The target is a DUF538 domain-containing protein from the flowering-plant group Pentapetalae. Its binding site covers the exposed edge of a strand and the neighbouring sheet face, bordered by loops and helices.

Target sequence: MAKWIFNKLKGKPTKSLRDLLLEYNLPPGLFPQNIITYEFDVSNAKLIVYMSSACEVCFKDSSVMRYATSVKGTLSRGKLTGIDGMKTKVLVWVKVTSSNVESYTSDKLWFTAGVKKSRSKDAYEMPRDAVKVEEF

Starting minibinder, 80 residues: QSEWRIGFEGEDRLDLILRVALIRERQGGAEAFLARVSAYVEEVPEDELEDAERRAERKRSPAARAFLRLIRRVRRARRR

The binder's first strand pairs with the target's edge around Tyr38 and Phe40, while its first helix lies across target Ile36 and Tyr50. Every verdict on binding comes from a modelled interface, so structures and outcomes alike are computed, not measured. Each variant mutates the current lead, initially the starting design, and is compared with it.

Is Arg19→Trp likely to improve, impair or maintain binding? It likely impairs it severely. Arg19, on the binder's first helix, rests against target Ile36. With tryptophan, the model cannot place the binder reliably, so there are no new contacts to read. A rigid double ring may be too bulky here.

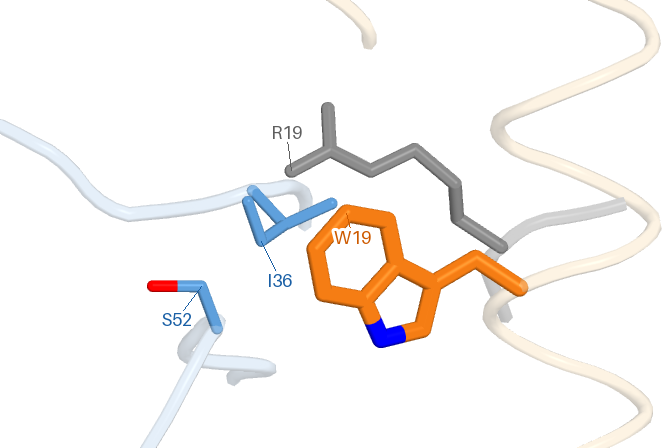
Arg19→Trp near target Ile36 and Ser52, with the old side chain gray, the new one orange and target residues blue. Throughout, dashed lines are the polar contacts of just the one model drawn; the text goes by what most predictions agree on, which may be fewer bonds.

Is Ile23→Tyr a predicted gain, loss or wash? A large loss. Ile23, a turn further along the helix, sits against target Tyr50. Again no dependable binding arrangement emerges, perhaps because the longer aromatic side chain cannot fit where the compact isoleucine does.

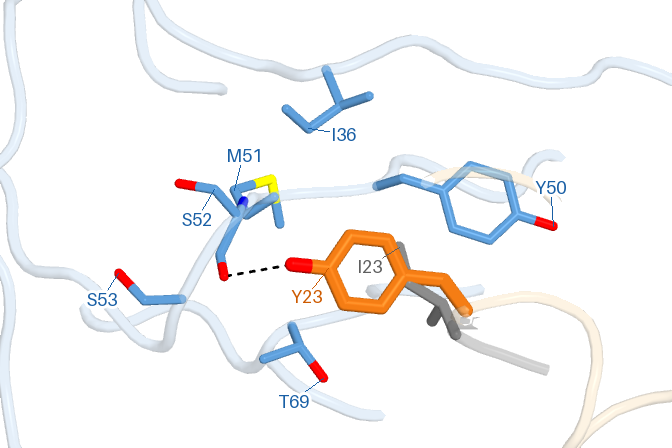
Ile23→Tyr beside target Ile36, Tyr50 and Thr69.

Does Glu43→Asp make a better binder? Yes, by prediction, and it becomes the current lead. Glu43, in a binder loop, has no lasting target contact, whereas aspartate touches target Lys10. The shorter acid may sit better beside this lysine-rich stretch. Elsewhere, binder Leu16 gains contact with target Thr37, while binder Phe8 and Arg13 leave target Leu9, so the benefit may not be purely local.

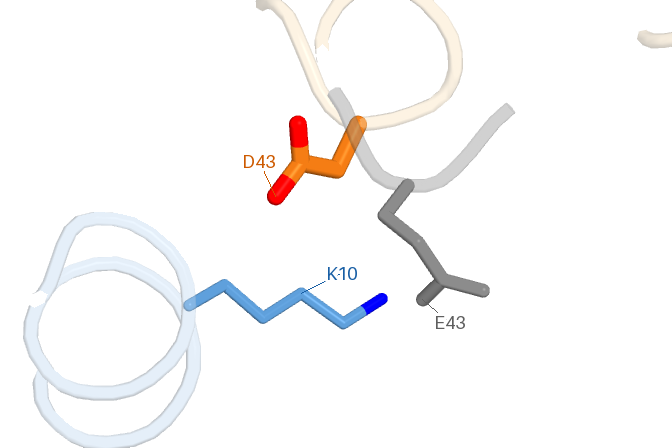
Glu43→Asp beside target Lys10.

What does Arg19→Gln mean for binding? Predicted binding is essentially unaltered, and the mutation is not kept. Glutamine leans on target Ile36 as arginine does, suggesting that this contact needs no positive charge. Binder Glu9 also picks up target Ser16 and a hydrogen bond to the backbone of target Leu17, without a clear benefit.

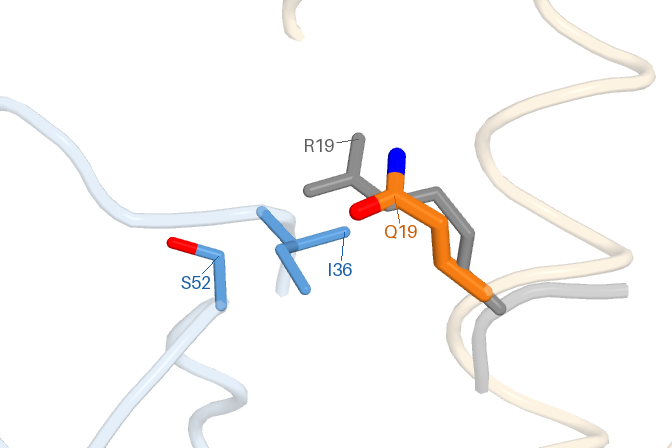
Arg19→Gln near target Ile36 and Ser52.

Relative to the current lead, is the Arg26→Tyr variant tighter or looser? Looser, the model predicts. Arg26, on the first helix, hydrogen-bonds to target Thr69, but tyrosine finds no stable partner, and binder Leu16 loses target Thr37. Arginine's reach and charge probably suit this spot, where it pairs with target Glu135 in the starting design.

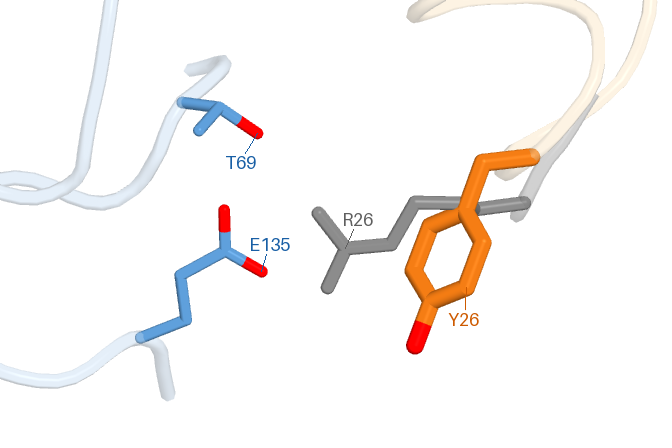
Arg26→Tyr near target Thr69 and Glu135.

How does binding fare with Glu3→Asn and Leu16→Asn together? It is predicted to improve, and both mutations join Asp43 in the current lead. In the binder's opening loop, Asn3 keeps the backbone hydrogen bond to target Val42 but gives up glutamate's packing there. On the first helix, Leu16's contact with target Thr37 gives way to Asn16 touching target Ile36 and hydrogen-bonding to its backbone.

An amide suits the exposed backbone of a strand edge, which offers a plausible explanation. However, binder Arg5 also settles against target Phe40 and Val42 while some other strand contacts lapse, and neither mutation can be credited alone.

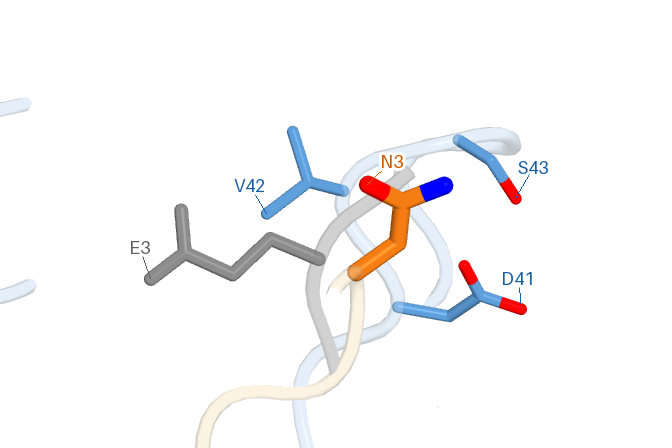
Glu3→Asn beside target Asp41, Val42 and Ser43.

Would you expect Gly7→Arg to improve, impair or maintain binding? It likely impairs it greatly. Gly7, in the binder's first strand, pairs backbone to backbone with target Tyr38. Arginine reaches target Thr14, Lys15 and Ser16, but the binder shifts, losing that pairing and the one between its Glu9 and target Ile36. Having no side chain here probably lets the strands meet closely, and the new contacts do not compensate.

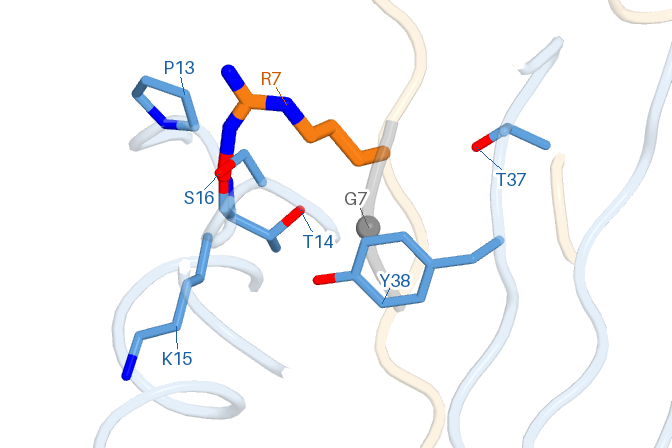
Gly7→Arg among target Thr14, Lys15, Ser16, Thr37 and Tyr38.

Do Phe8→Tyr and Asn16→Asp add up to a gain, a loss or a wash? A heavy predicted loss. Phe8, on the binder's strand, lies against target Thr14 and Thr37, while tyrosine only grazes Thr14. Asp16 still touches target Ile36 but loses the hydrogen bond to its backbone, possibly because a carboxylate cannot donate one as an amide can. The binder shifts and its Glu9 unpairs from target Ile36. Either mutation could be responsible.

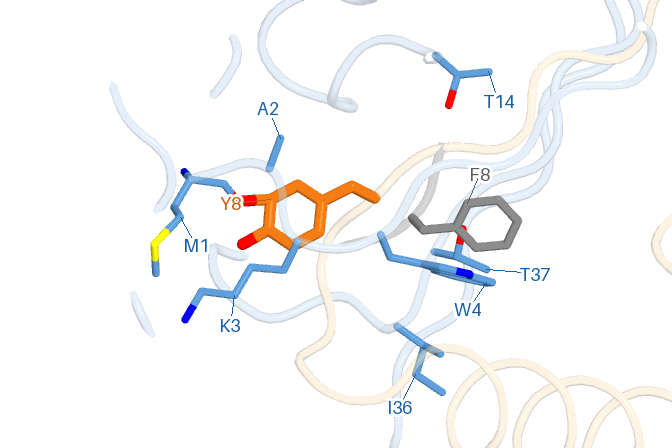
Phe8→Tyr near target Thr14, Ile36 and Thr37.

Is the binder any better with Gln27→Glu? No, it is predicted to be about the same, and Gln27 stays. Both residues hydrogen-bond from the first helix to target Ser70, and glutamate adds a salt bridge to target Lys72. An exposed ion pair may gain little over leaving both charges in water.

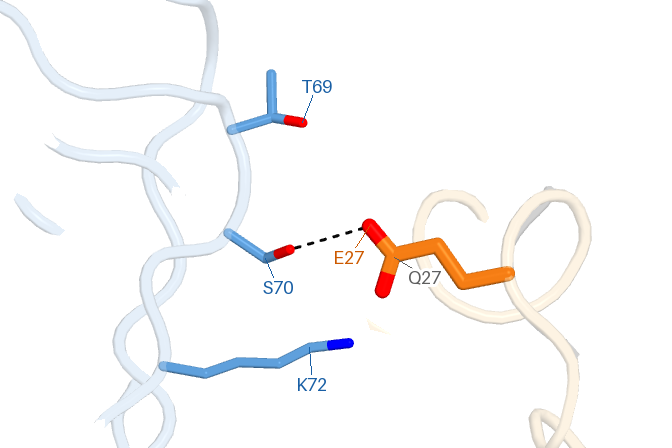
Gln27→Glu near target Thr69, Ser70 and Lys72.

What follows for binding when Arg5→Lys is combined with Gly7→Arg? Predicted binding is sharply reduced. On the binder's strand, Lys5 keeps arginine's backbone pairing with target Phe40 and its packing on target Phe40 and Val42, but loses the salt bridge to target Glu23. Arg7 again reaches target Thr14 to Ser16 and gives up the pairing with target Tyr38 as the binder shifts. Since Gly7→Arg does comparable harm alone, this says little about lysine.

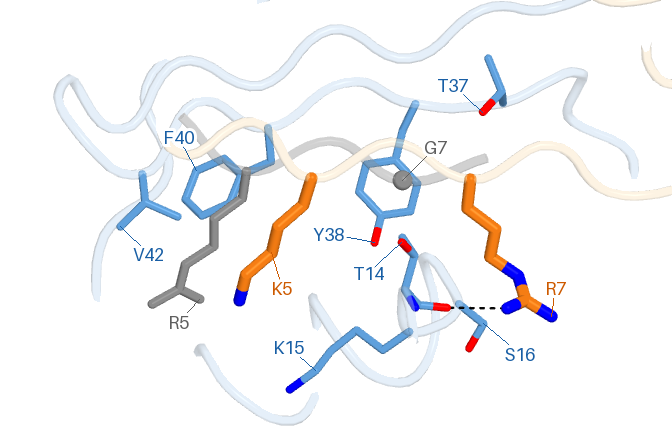
Arg5→Lys and Gly7→Arg near target Thr14, Lys15, Tyr38, Phe40 and Val42.

Is the Glu9→Lys variant tighter or looser than the current lead? Much looser, by prediction. Glu9, in the loop after the binder's strand, touches target Ile35 and pairs with the backbone of target Ile36. Lysine loses both and meets target Ala2 instead, with the binder displaced. A positive charge may be unwelcome near the target's lysine-rich opening segment. Even a backbone bond can evidently depend on the side chain.

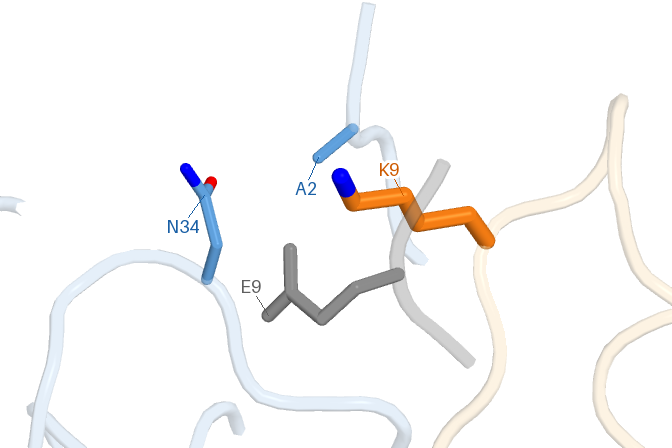
Glu9→Lys near target Ala2 and Asn34, with the old binder laid onto the new pose.

How does binding respond to Glu11→Val with Arg19→Leu? It is predicted to be badly impaired. Binder loop position 11 makes no sustained target contact as either residue. Leu19 keeps arginine's contact with target Ile36 and adds target Ser52, yet binder Trp4 loses its packing on target Glu39, and Arg5 its packing on target Phe40 and Val42. The local contacts do not explain the drop, and the mutations cannot be separated.

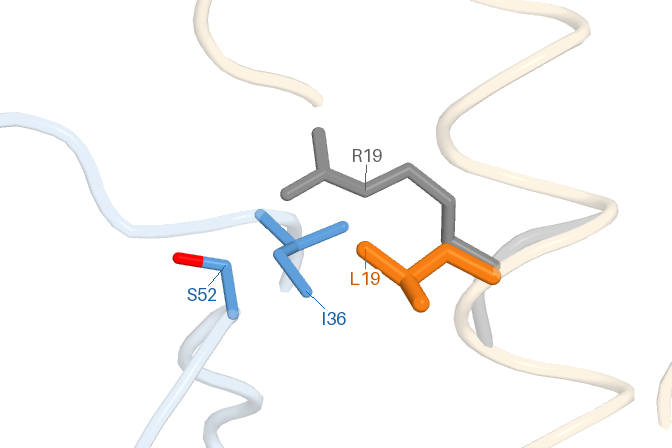
Arg19→Leu near target Ile36 and Ser52.

Should Arg24→Met improve, impair or maintain binding? It likely impairs it markedly. Arg24, on the first helix, both lies against target Tyr50 and hydrogen-bonds to it. Methionine keeps only the packing, while binder Ile23 loses target Tyr50 and Gln27 loses its bond to target Ser70. Arginine's polar tip seems to help hold this whole stretch of helix in place.

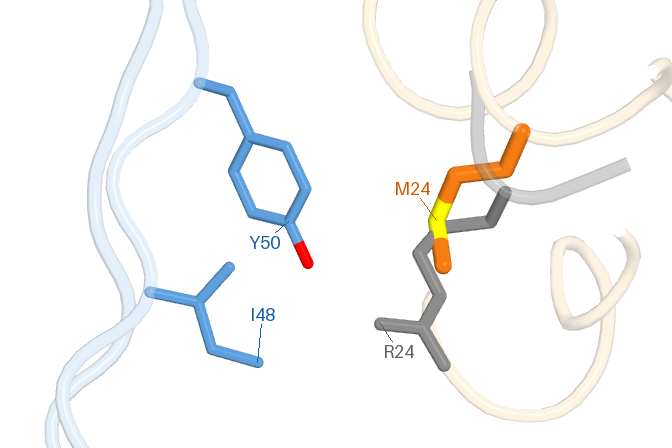
Arg24→Met beside target Ile48 and Tyr50.

With Asn3 and Asn16 now present, is Arg19→Gln a gain, a loss or a wash? A predicted gain, and this variant becomes the current lead. Glutamine again preserves the contact with target Ile36. The differences lie elsewhere: binder Trp4 hydrogen-bonds to target Glu39, Ile6 moves from target Glu39 to Thr37, and Glu9 touches target Ser16. A mutation that was neutral earlier helps here, perhaps because the smaller amide fits better a turn away from Asn16.

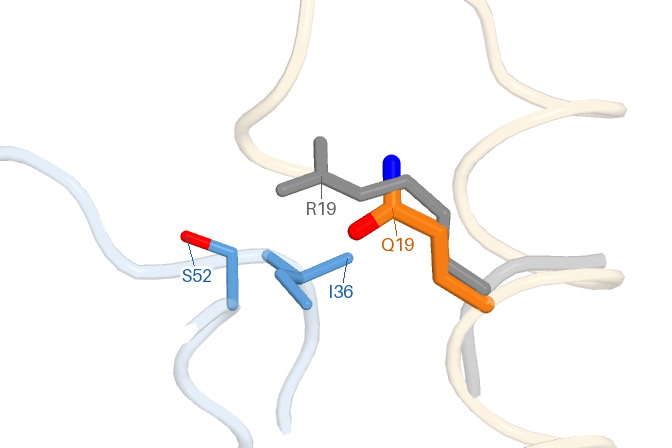
Arg19→Gln near target Ile36 and Ser52, in the binder carrying Asn3 and Asn16.

Do Arg5→Gln and Asp51→Glu make a better binder? No, the prediction is about level, and neither is kept. Gln5 retains the backbone pairing with target Phe40. It loses arginine's salt bridge to target Glu23 and packing on target Phe40 and Val42, but hydrogen-bonds to target Tyr38 and removes a positive charge near target Lys15. These effects may cancel. Position 51, on the binder's third helix, has no persistent target contact either way.

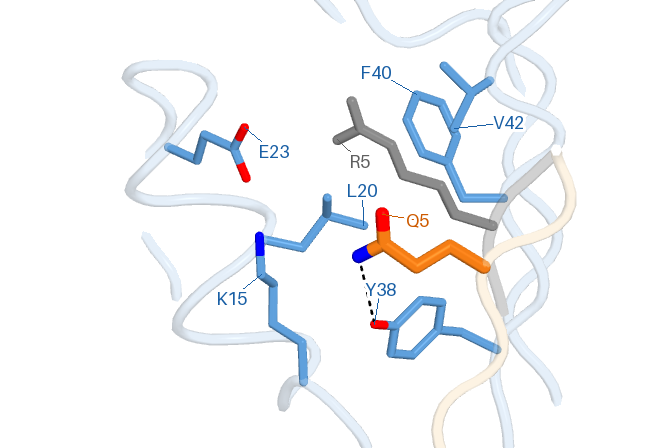
Arg5→Gln among target Lys15, Glu23, Tyr38, Phe40 and Val42.

What is the consequence of Asn3→Trp together with Phe33→Tyr? Strongly reduced binding is predicted. Trp3 keeps the backbone bond to target Val42, and Tyr33, on the binder's second helix, touches target Glu39 as phenylalanine does. However, binder Trp4 loses its hydrogen bond to target Glu39, Ile6 leaves target Thr37 and Phe8 leaves target Thr14. Added bulk at either position may unsettle the strand, though their own contacts do not show how.

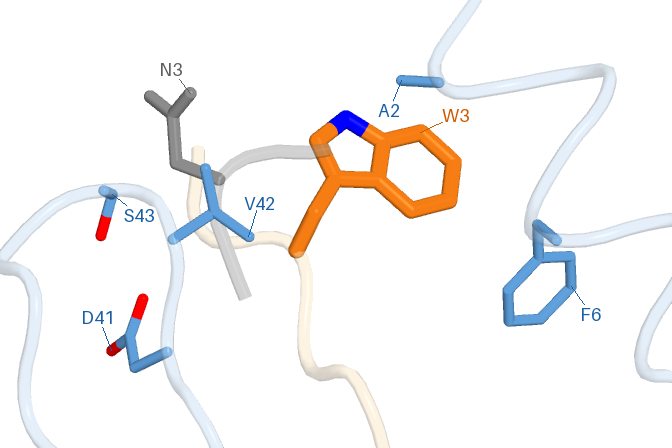
Asn3→Trp near target Asp41, Val42 and Ser43.

The best design overall carries Glu3→Asn, Leu16→Asn, Arg19→Gln and Glu43→Asp. Its interface is modelled with confidence, and it is predicted to bind far better than the starting design.

Final sequence: QSNWRIGFEGEDRLDNILQVALIRERQGGAEAFLARVSAYVEDVPEDELEDAERRAERKRSPAARAFLRLIRRVRRARRR

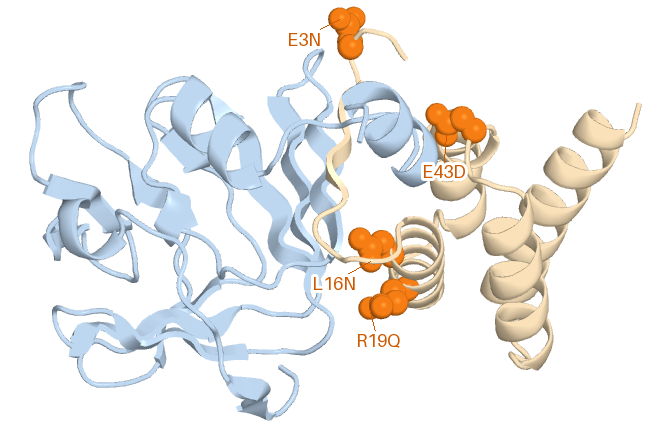
The final complex, with the target pale blue, the binder pale orange and side chains that differ from the start as orange spheres.

Against this target, the predictions favor a binder strand that pairs closely with target Ile36, Tyr38, Phe40 and Val42. That means keeping binder Gly7 free of a side chain and Glu9 acidic, with Trp4 against target Glu39 and Phe8 against target Thr14. Binder position 5 appears more tolerant.

On the binder's first helix, they favor amides at 16 and 19 beside target Ile36, although Asn16 is only tested together with Asn3. Target Tyr50 is best met by compact, hydrophobic Ile23 and hydrogen-bonding Arg24. Binder Arg26 supplies a positive charge near target Thr69 and Glu135, and either glutamine or glutamate at 27 serves target Ser70. A short acid at binder position 43 suits the target's loop around Gly11 and Lys12.

The predictions disfavor large aromatics at binder positions 19, 23 and 26, arginine at 7, lysine at 9 and a nonpolar replacement at 24. They also give little reason to add a contact at the cost of the strand pairing.